# Side-chain swaps in a minibinder against a secreted protein

The target was a secreted protein, or possibly one domain of it: MVRPILFSTLLAASMLQMSASASVDYNIAKGLAPLAKDQSIKKLQSFKGDFRILGSKIYTSDEQAKFSPIDYAVSWGLFAEPEIARHISVNQYDRFLNWKIDRLPVPAEQAMQMVSNMHIIPANPQIAKQIKHVKRGDLVRLKGELVEIKDRNLVWTSSLTPTDTGDGACELFRVSSIEWIERVKG

The starting minibinder had 65 residues: MSAEVAFEAKVSDDERLYFVRFKNGDDVRQYLYTARRQPDGRWVFTPDPGSPAPDDIDLENLKFR

Structure prediction before any mutation:
Amino acid sequence: MVRPILFSTLLAASMLQMSASASVDYNIAKGLAPLAKDQSIKKLQSFKGDFRILGSKIYTSDEQAKFSPIDYAVSWGLFAEPEIARHISVNQYDRFLNWKIDRLPVPAEQAMQMVSNMHIIPANPQIAKQIKHVKRGDLVRLKGELVEIKDRNLVWTSSLTPTDTGDGACELFRVSSIEWIERVKG
Amino acid sequence: MSAEVAFEAKVSDDERLYFVRFKNGDDVRQYLYTARRQPDGRWVFTPDPGSPAPDDIDLENLKFR
């Protein structure tokens, strides 16, 4: 007998309501289609970091693909160390990340705060071209903002903290800068 | 509704940790389970407090894809 889970606590939605100020709608610069009248991208907060690429997945046909053409499975901190990151296996599908590690170096709660799936939104055409060239094992510096997207009936909101435990705890990351700190040859 | 392994980690030869993702339309949640190997080789899943009991979860649906 399968038990349905009908209730979700939308901690991200609660945080959005509590942060009722300071969001700024952006019209995307040259190289992305201008926003339609019923579309918006709102900044929720600035976001940056150095991320180990564990995998990437291009999306072309789902409803979200017009905003986010690629997802990054990433790690940071201890889990970005090459000796740890290379033992992380990932599978990305349907905007989800499944991952495993054969030896857990810290408690699981801590580990879960150092691996994530990020939905990448390029801020301009140059970034749109660059973001597709990541390879597993690259270390990239990303800068930009976590956002909320509205498009007719779609409301797609970024997770804001690494401690979010609700599902959909992926970052929706509008990237304005990408820099390769370490690049895998090939 | 479906269930799948979102995260798996080996703690020892006889202990693993799983986050299981449960999907019901747009309602998606993840819960932690501890799996311990028994002397007969069978794995027994123990939910963390607040997690759904695993008594109707097909073990084949919990395998990492």

The site centred on the target's strands spanning Ser89 to Ile101, flanked by loops and by a helix bearing Ala108 and Met112. The binder's first strand paired with the backbone of target Trp99 and Ile101, while its second and third strands offered side chains.

All structures were computed, and the binding outcomes were predicted from them rather than measured. Each design was compared with its parent, the best design up to that point.

## p.Gln30Ala

Binder Gln30, on the third strand, had no lasting contact with the target. With alanine there, the binder was predicted to bind equally well. Alanine found no partner either, suggesting that the glutamine contributed little.

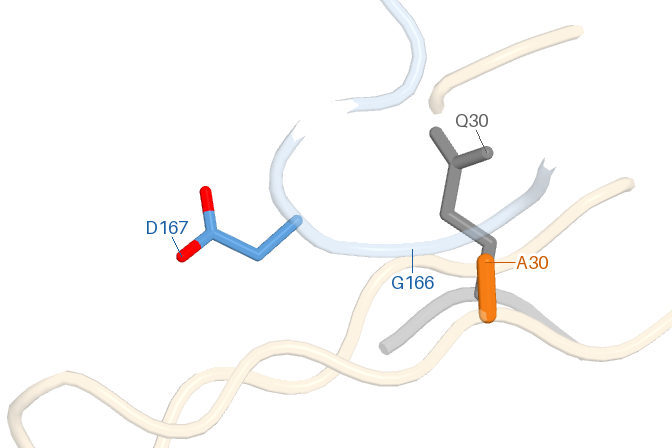
The p.Gln30Ala swap, with the old side chain gray, the new one orange, and target Gly166 and Asp167 blue. The close-ups each come from a single predicted structure, whose polar contacts are dashed; the text goes by what most predictions agree on, which may be fewer bonds.

## p.Glu4Leu/p.Lys10Tyr

On the binder's first strand, Glu4 lay against target Tyr93 and hydrogen-bonded to it, while Lys10 paired with the backbone of target Ile101 and touched Asp102. According to the prediction, these swaps made the binder worse at holding the target. No reliable pose emerged. Leucine cannot form glutamate's side-chain hydrogen bond, but either swap could have been responsible.

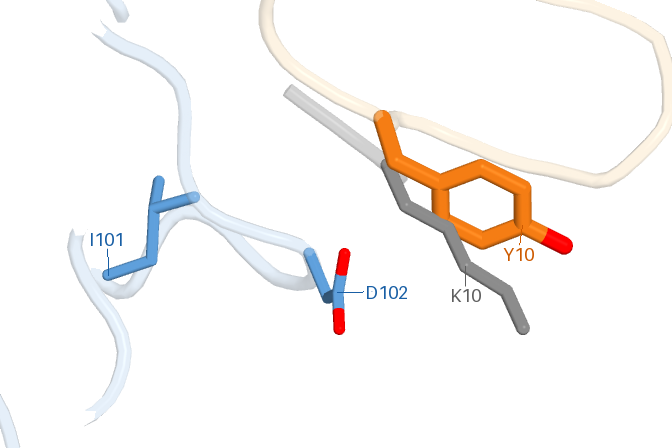
The p.Lys10Tyr swap beside target Ile101 and Asp102.

## p.Leu17Val/p.Phe64Trp

Binder Leu17, on the second strand, grazed target Leu104 and Ala108; binder Phe64, in a loop, rested on target Asn98, Trp99 and Lys100. Together the swaps were predicted to benefit binding, and this design became the parent.

The pose shifted: Val17 settled against target Ala108, and Trp64 additionally reached target Ser89, Val90 and Asn91. Either the snugger valine or the broader ring may have helped.

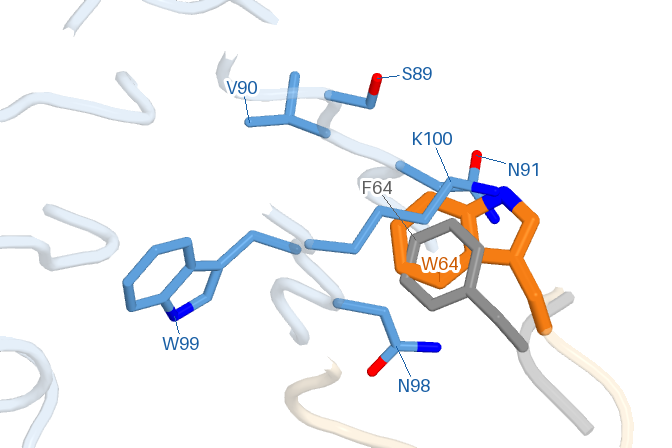
The p.Phe64Trp swap with target Ser89 to Asn91 and Asn98 to Lys100.

## p.Ala9Gly

Binder Ala9, on the first strand, pressed against target Leu104. Once it became glycine, the modelled interaction was greatly strengthened, and the swap was carried forward.

Gly9 only brushed target Ile101 and Leu104, but binder Phe7 now reached Leu104. Glycine usually destabilises a strand, yet here removing a methyl group probably let the surfaces fit more closely.

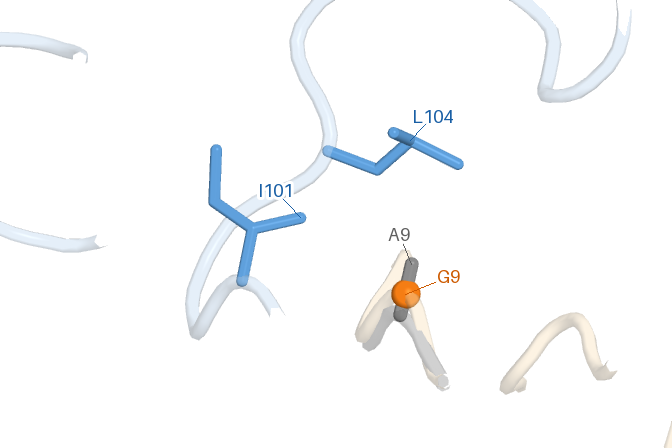
The p.Ala9Gly swap beside target Ile101 and Leu104.

## p.Trp64Gln

In this parent, binder Trp64 covered target Ser89, Asn98, Trp99 and Lys100. For the glutamine variant, predicted affinity stayed about level. Gln64 held no persistent contact, so the ring apparently added less than its footprint suggested.

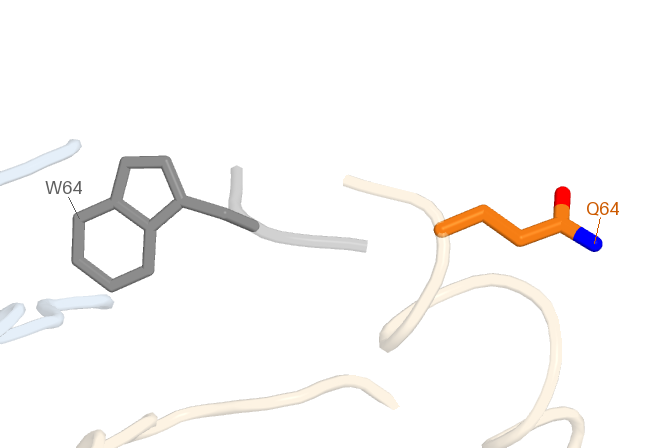
The p.Trp64Gln swap, with the old binder laid onto the new pose and no target residue close enough to draw.

## p.Ala6Glu/p.Gly9Ala

Binder Ala6, on the first strand, paired with the backbone of target Trp99, and Gly9 skimmed target Ile101 and Leu104. After these swaps, computed affinity was lower. Glu6 kept the pairing, but Ala9 again met target Leu104, which binder Phe7 lost. The restored methyl was a plausible cause, though glutamate may have contributed.

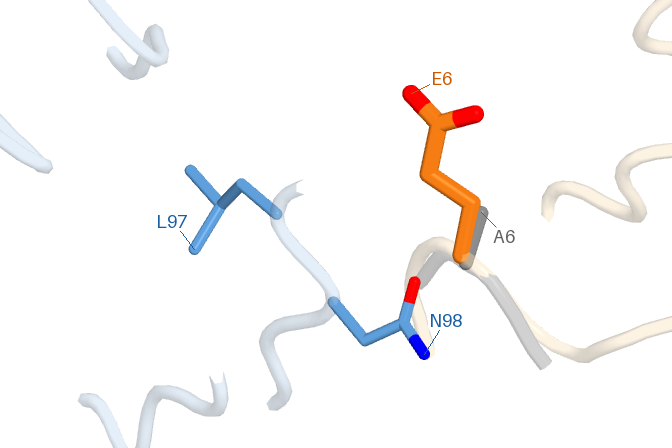
The p.Ala6Glu swap near target Leu97 and Asn98.

## p.Glu4Tyr/p.Arg21Val

Binder Glu4 engaged target Tyr93. Binder Arg21, on the second strand, lay against target Phe96 and hydrogen-bonded to Asn98 and the Leu97 backbone. With both replaced, the binder was expected to bind far worse. The complex could not be modelled confidently. Losing both polar side chains may have removed important anchors, but their effects were not separated.

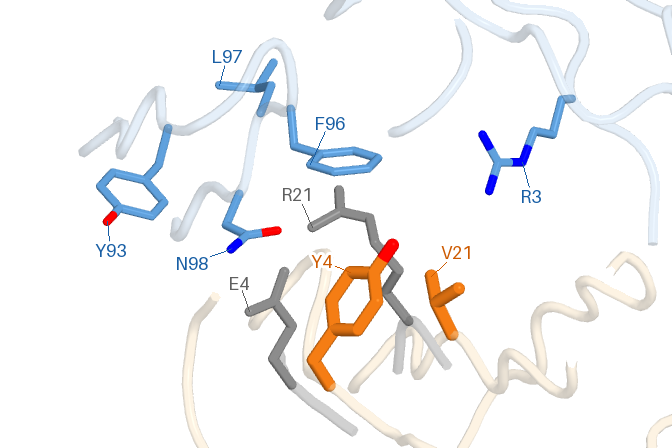
The p.Glu4Tyr/p.Arg21Val swaps with target Arg3, Tyr93, Phe96, Leu97 and Asn98.

## p.Lys10Leu

Binder Lys10 made backbone hydrogen bonds with target Ile101 and Leu104 and leaned on Asp102. In the prediction, leucine left the binder no better or worse at holding the target. All these contacts survived, consistent with a position that worked mainly through its backbone.

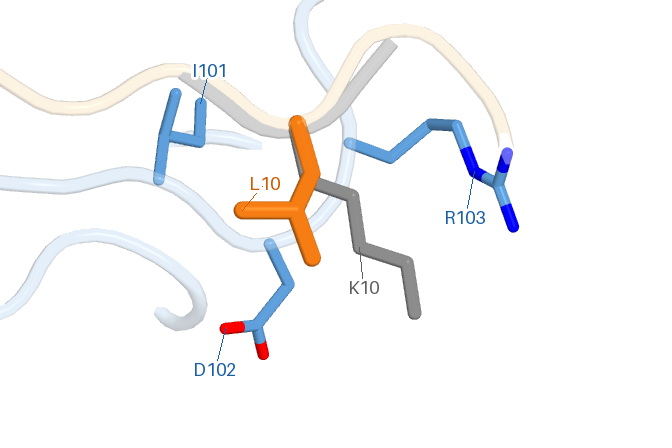
The p.Lys10Leu swap beside target Ile101, Asp102 and Arg103.

## p.Arg29Tyr

Binder Arg29, on the third strand, made only glancing contact with target Gly166. Tyrosine was predicted to be neutral for binding. It formed no stable contact, so this position was probably peripheral.

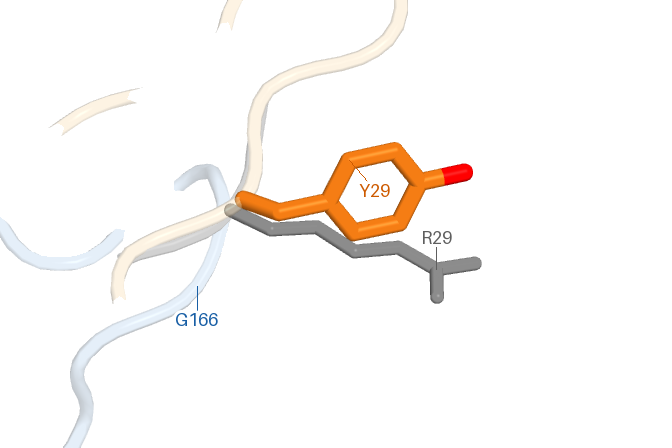
The p.Arg29Tyr swap near target Gly166.

## p.Arg21His

Binder Arg21 bridged target Phe96, Leu97 and Asn98. Once histidine replaced it, the modelled interaction was severely undermined. His21 kept no regular hold on the target, and binder Lys23 lost its hydrogen bond to target Tyr93. Histidine probably lacked the reach to lie along the aromatic ring while donating hydrogen bonds beyond it.

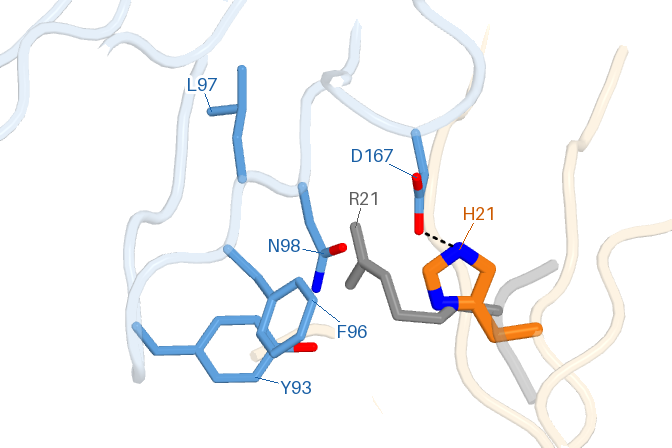
The p.Arg21His swap with target Tyr93, Phe96, Leu97, Asn98 and Asp167.

## p.Val5Ile/p.Trp64Phe

Binder Val5, on the first strand, hydrogen-bonded through its backbone to target Asn98, while Trp64 lay over target Ser89 and Asn98 to Lys100. For this variant, predicted affinity held roughly steady. Ile5 only grazed Asn98, but Phe64 covered much the same patch as tryptophan, which may explain the tolerance.

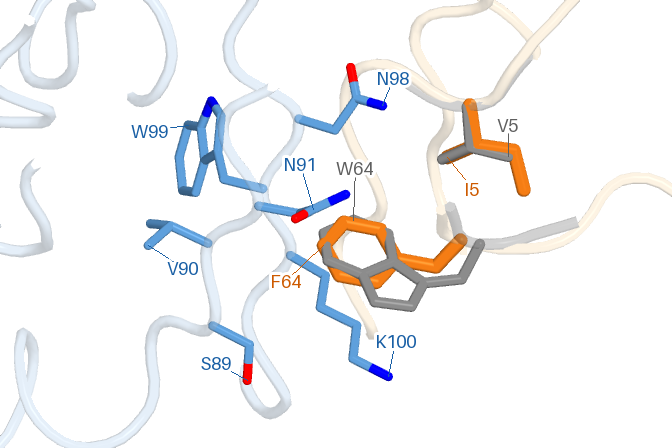
The p.Val5Ile/p.Trp64Phe swaps with target Ser89 to Asn91 and Asn98 to Lys100.

## p.Phe19Leu/p.Gln30Arg

Binder Phe19, on the second strand, rested against target Met112 and Thr165, and Gln30 brushed target Thr165, Gly166 and Gly168. After the swaps, predicted affinity was higher, and this design became the parent.

Leu19 retained target Met112, which binder Leu32 now also reached. Arg30 lightly touched target Phe96 and Gly166 to Gly168. The smaller leucine may have improved packing against the helix, or arginine may have complemented the negative target Asp167.

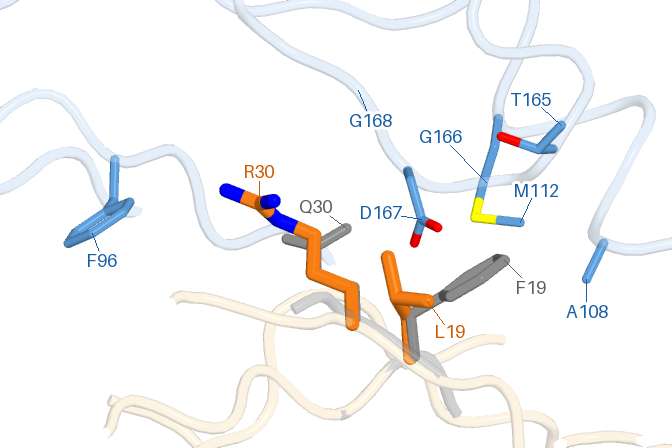
The p.Phe19Leu/p.Gln30Arg swaps with target Phe96, Ala108, Met112 and Thr165 to Gly168.

## p.Gly9Ala/p.Trp64Ile

Binder Gly9 sat lightly against target Ile101 and Leu104, and Trp64 spanned target Ser89 to Asn91 and Asn98 to Lys100. With these swaps, the binder was predicted to bind worse. Ala9 pressed on target Leu104, and Ile64 kept only the Asn98 to Lys100 stretch. Given the earlier tolerance at position 64, alanine was the likelier cause.

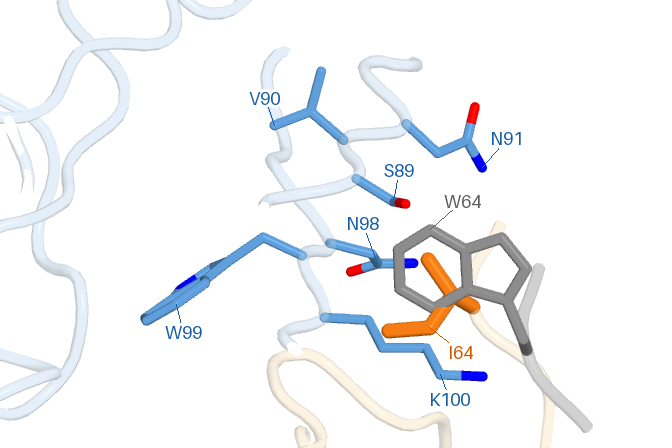
The p.Trp64Ile swap with target Ser89 to Asn91 and Asn98 to Lys100.

## p.Arg30Gln/p.Ser51Thr

Binder Arg30 skirted target Phe96 and the loop around Asp167; binder Ser51, in a loop, had no regular target partner. According to the prediction, the swaps left the binder's hold about the same. Gln30 made a backbone hydrogen bond with target Gly166, and Thr51 stayed unengaged. Arginine thus seemed dispensable, pointing to binder Leu19 as the likelier source of the earlier gain.

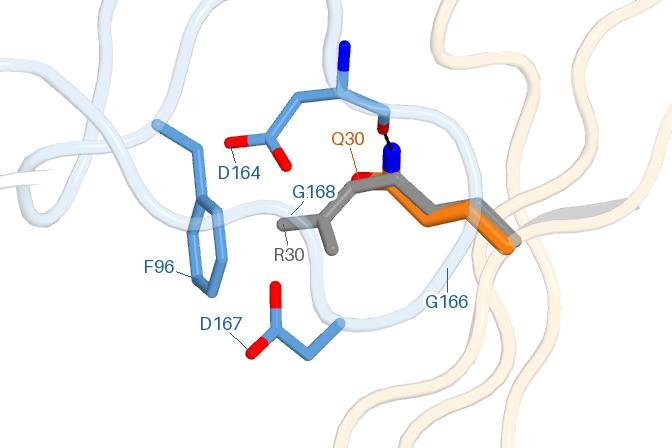
The p.Arg30Gln swap with target Phe96, Asp164 and Gly166 to Gly168.

## p.Glu8Val

Binder Glu8, on the first strand, paired with the backbone of target Trp99 and Ile101. Valine was predicted to be detrimental to binding. The pairing persisted, so the contacts did not explain the loss. One possibility was that glutamate's charge had attracted nearby target Lys100.

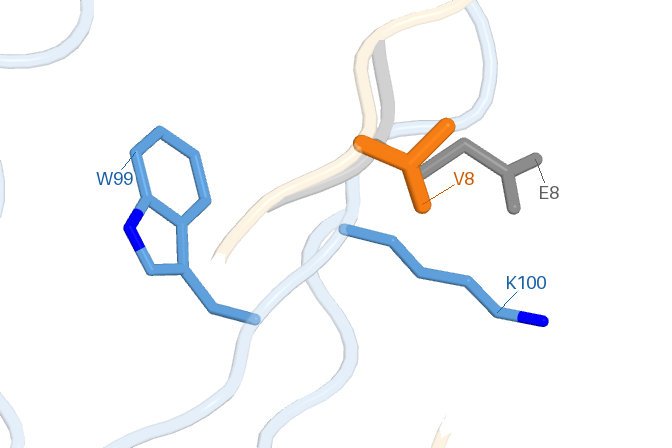
The p.Glu8Val swap beside target Trp99 and Lys100.

## p.Trp64Tyr

Binder Trp64 lay across the target strands around Val90 and Trp99. Once tyrosine took its place, the modelled interaction was about as strong as the parent's. Tyr64 had no enduring contact, again suggesting that covering this patch was optional.

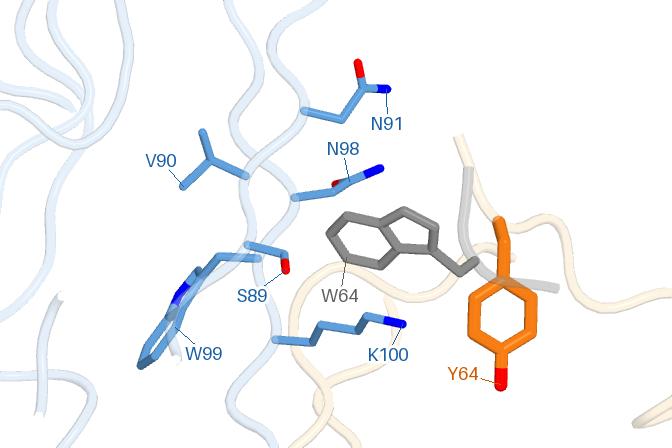
The p.Trp64Tyr swap with target Ser89 to Asn91 and Asn98 to Lys100.

## p.Gly9Ala/p.Pro47Ala

Binder Gly9 just reached target Ile101 and Leu104, while Pro47, on the binder's fourth strand, made no sustained target contact. For this variant, predicted affinity fell sharply.

Ala9 met target Leu104, and Ala47 remained unengaged. Binder Phe7 lost target Ile101, and binder Leu32 lost target Glu109. Crowding at position 9 probably contributed, and replacing proline may also have altered the binder's own shape.

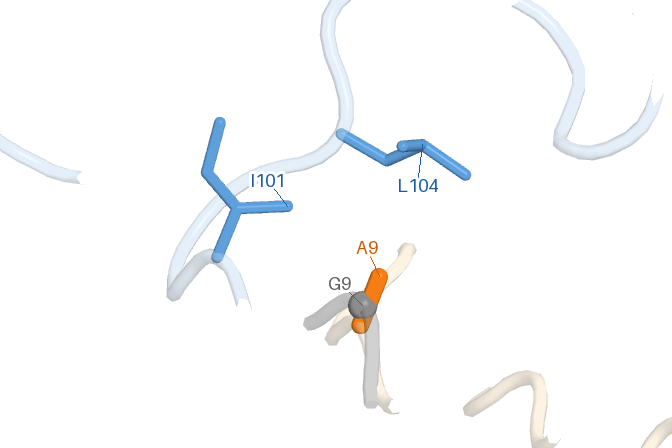
The p.Gly9Ala swap beside target Ile101 and Leu104.

## The final design and what the target wants

The best design carried p.Ala9Gly/p.Leu17Val/p.Phe19Leu/p.Gln30Arg/p.Phe64Trp. Its interface was modelled confidently, and it was predicted to bind far better than the start.

Its sequence was: MSAEVAFEGKVSDDERVYLVRFKNGDDVRRYLYTARRQPDGRWVFTPDPGSPAPDDIDLENLKWR

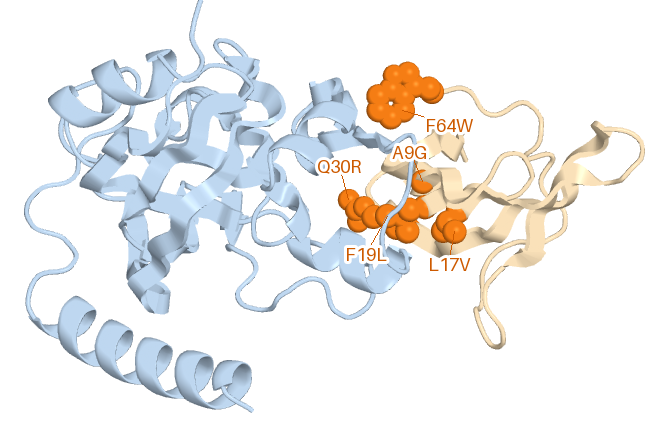
The whole final complex, with the target pale blue, the binder pale orange and side chains that differ from the start as orange spheres.

The predictions favored a binder strand that paired with target Trp99, Ile101 and Leu104 through the backbone of positions 6, 8 and 10. Along it, they preferred glycine at 9, apparently letting binder Phe7 reach target Leu104, and glutamate over valine at 8. They strongly favored binder Arg21, whose long, hydrogen-bonding side chain engaged target Phe96, Leu97 and Asn98.

Modest aliphatic side chains at binder positions 17 and 19 appeared to suit the target helix, and glutamate at 4 appeared to suit target Tyr93, although these were changed only in paired swaps. Binder positions 10, 29, 30 and 64 accepted quite different side chains. The changes to avoid, on these predictions, were adding even a methyl at 9, shortening Arg21, and trading Glu8 for valine.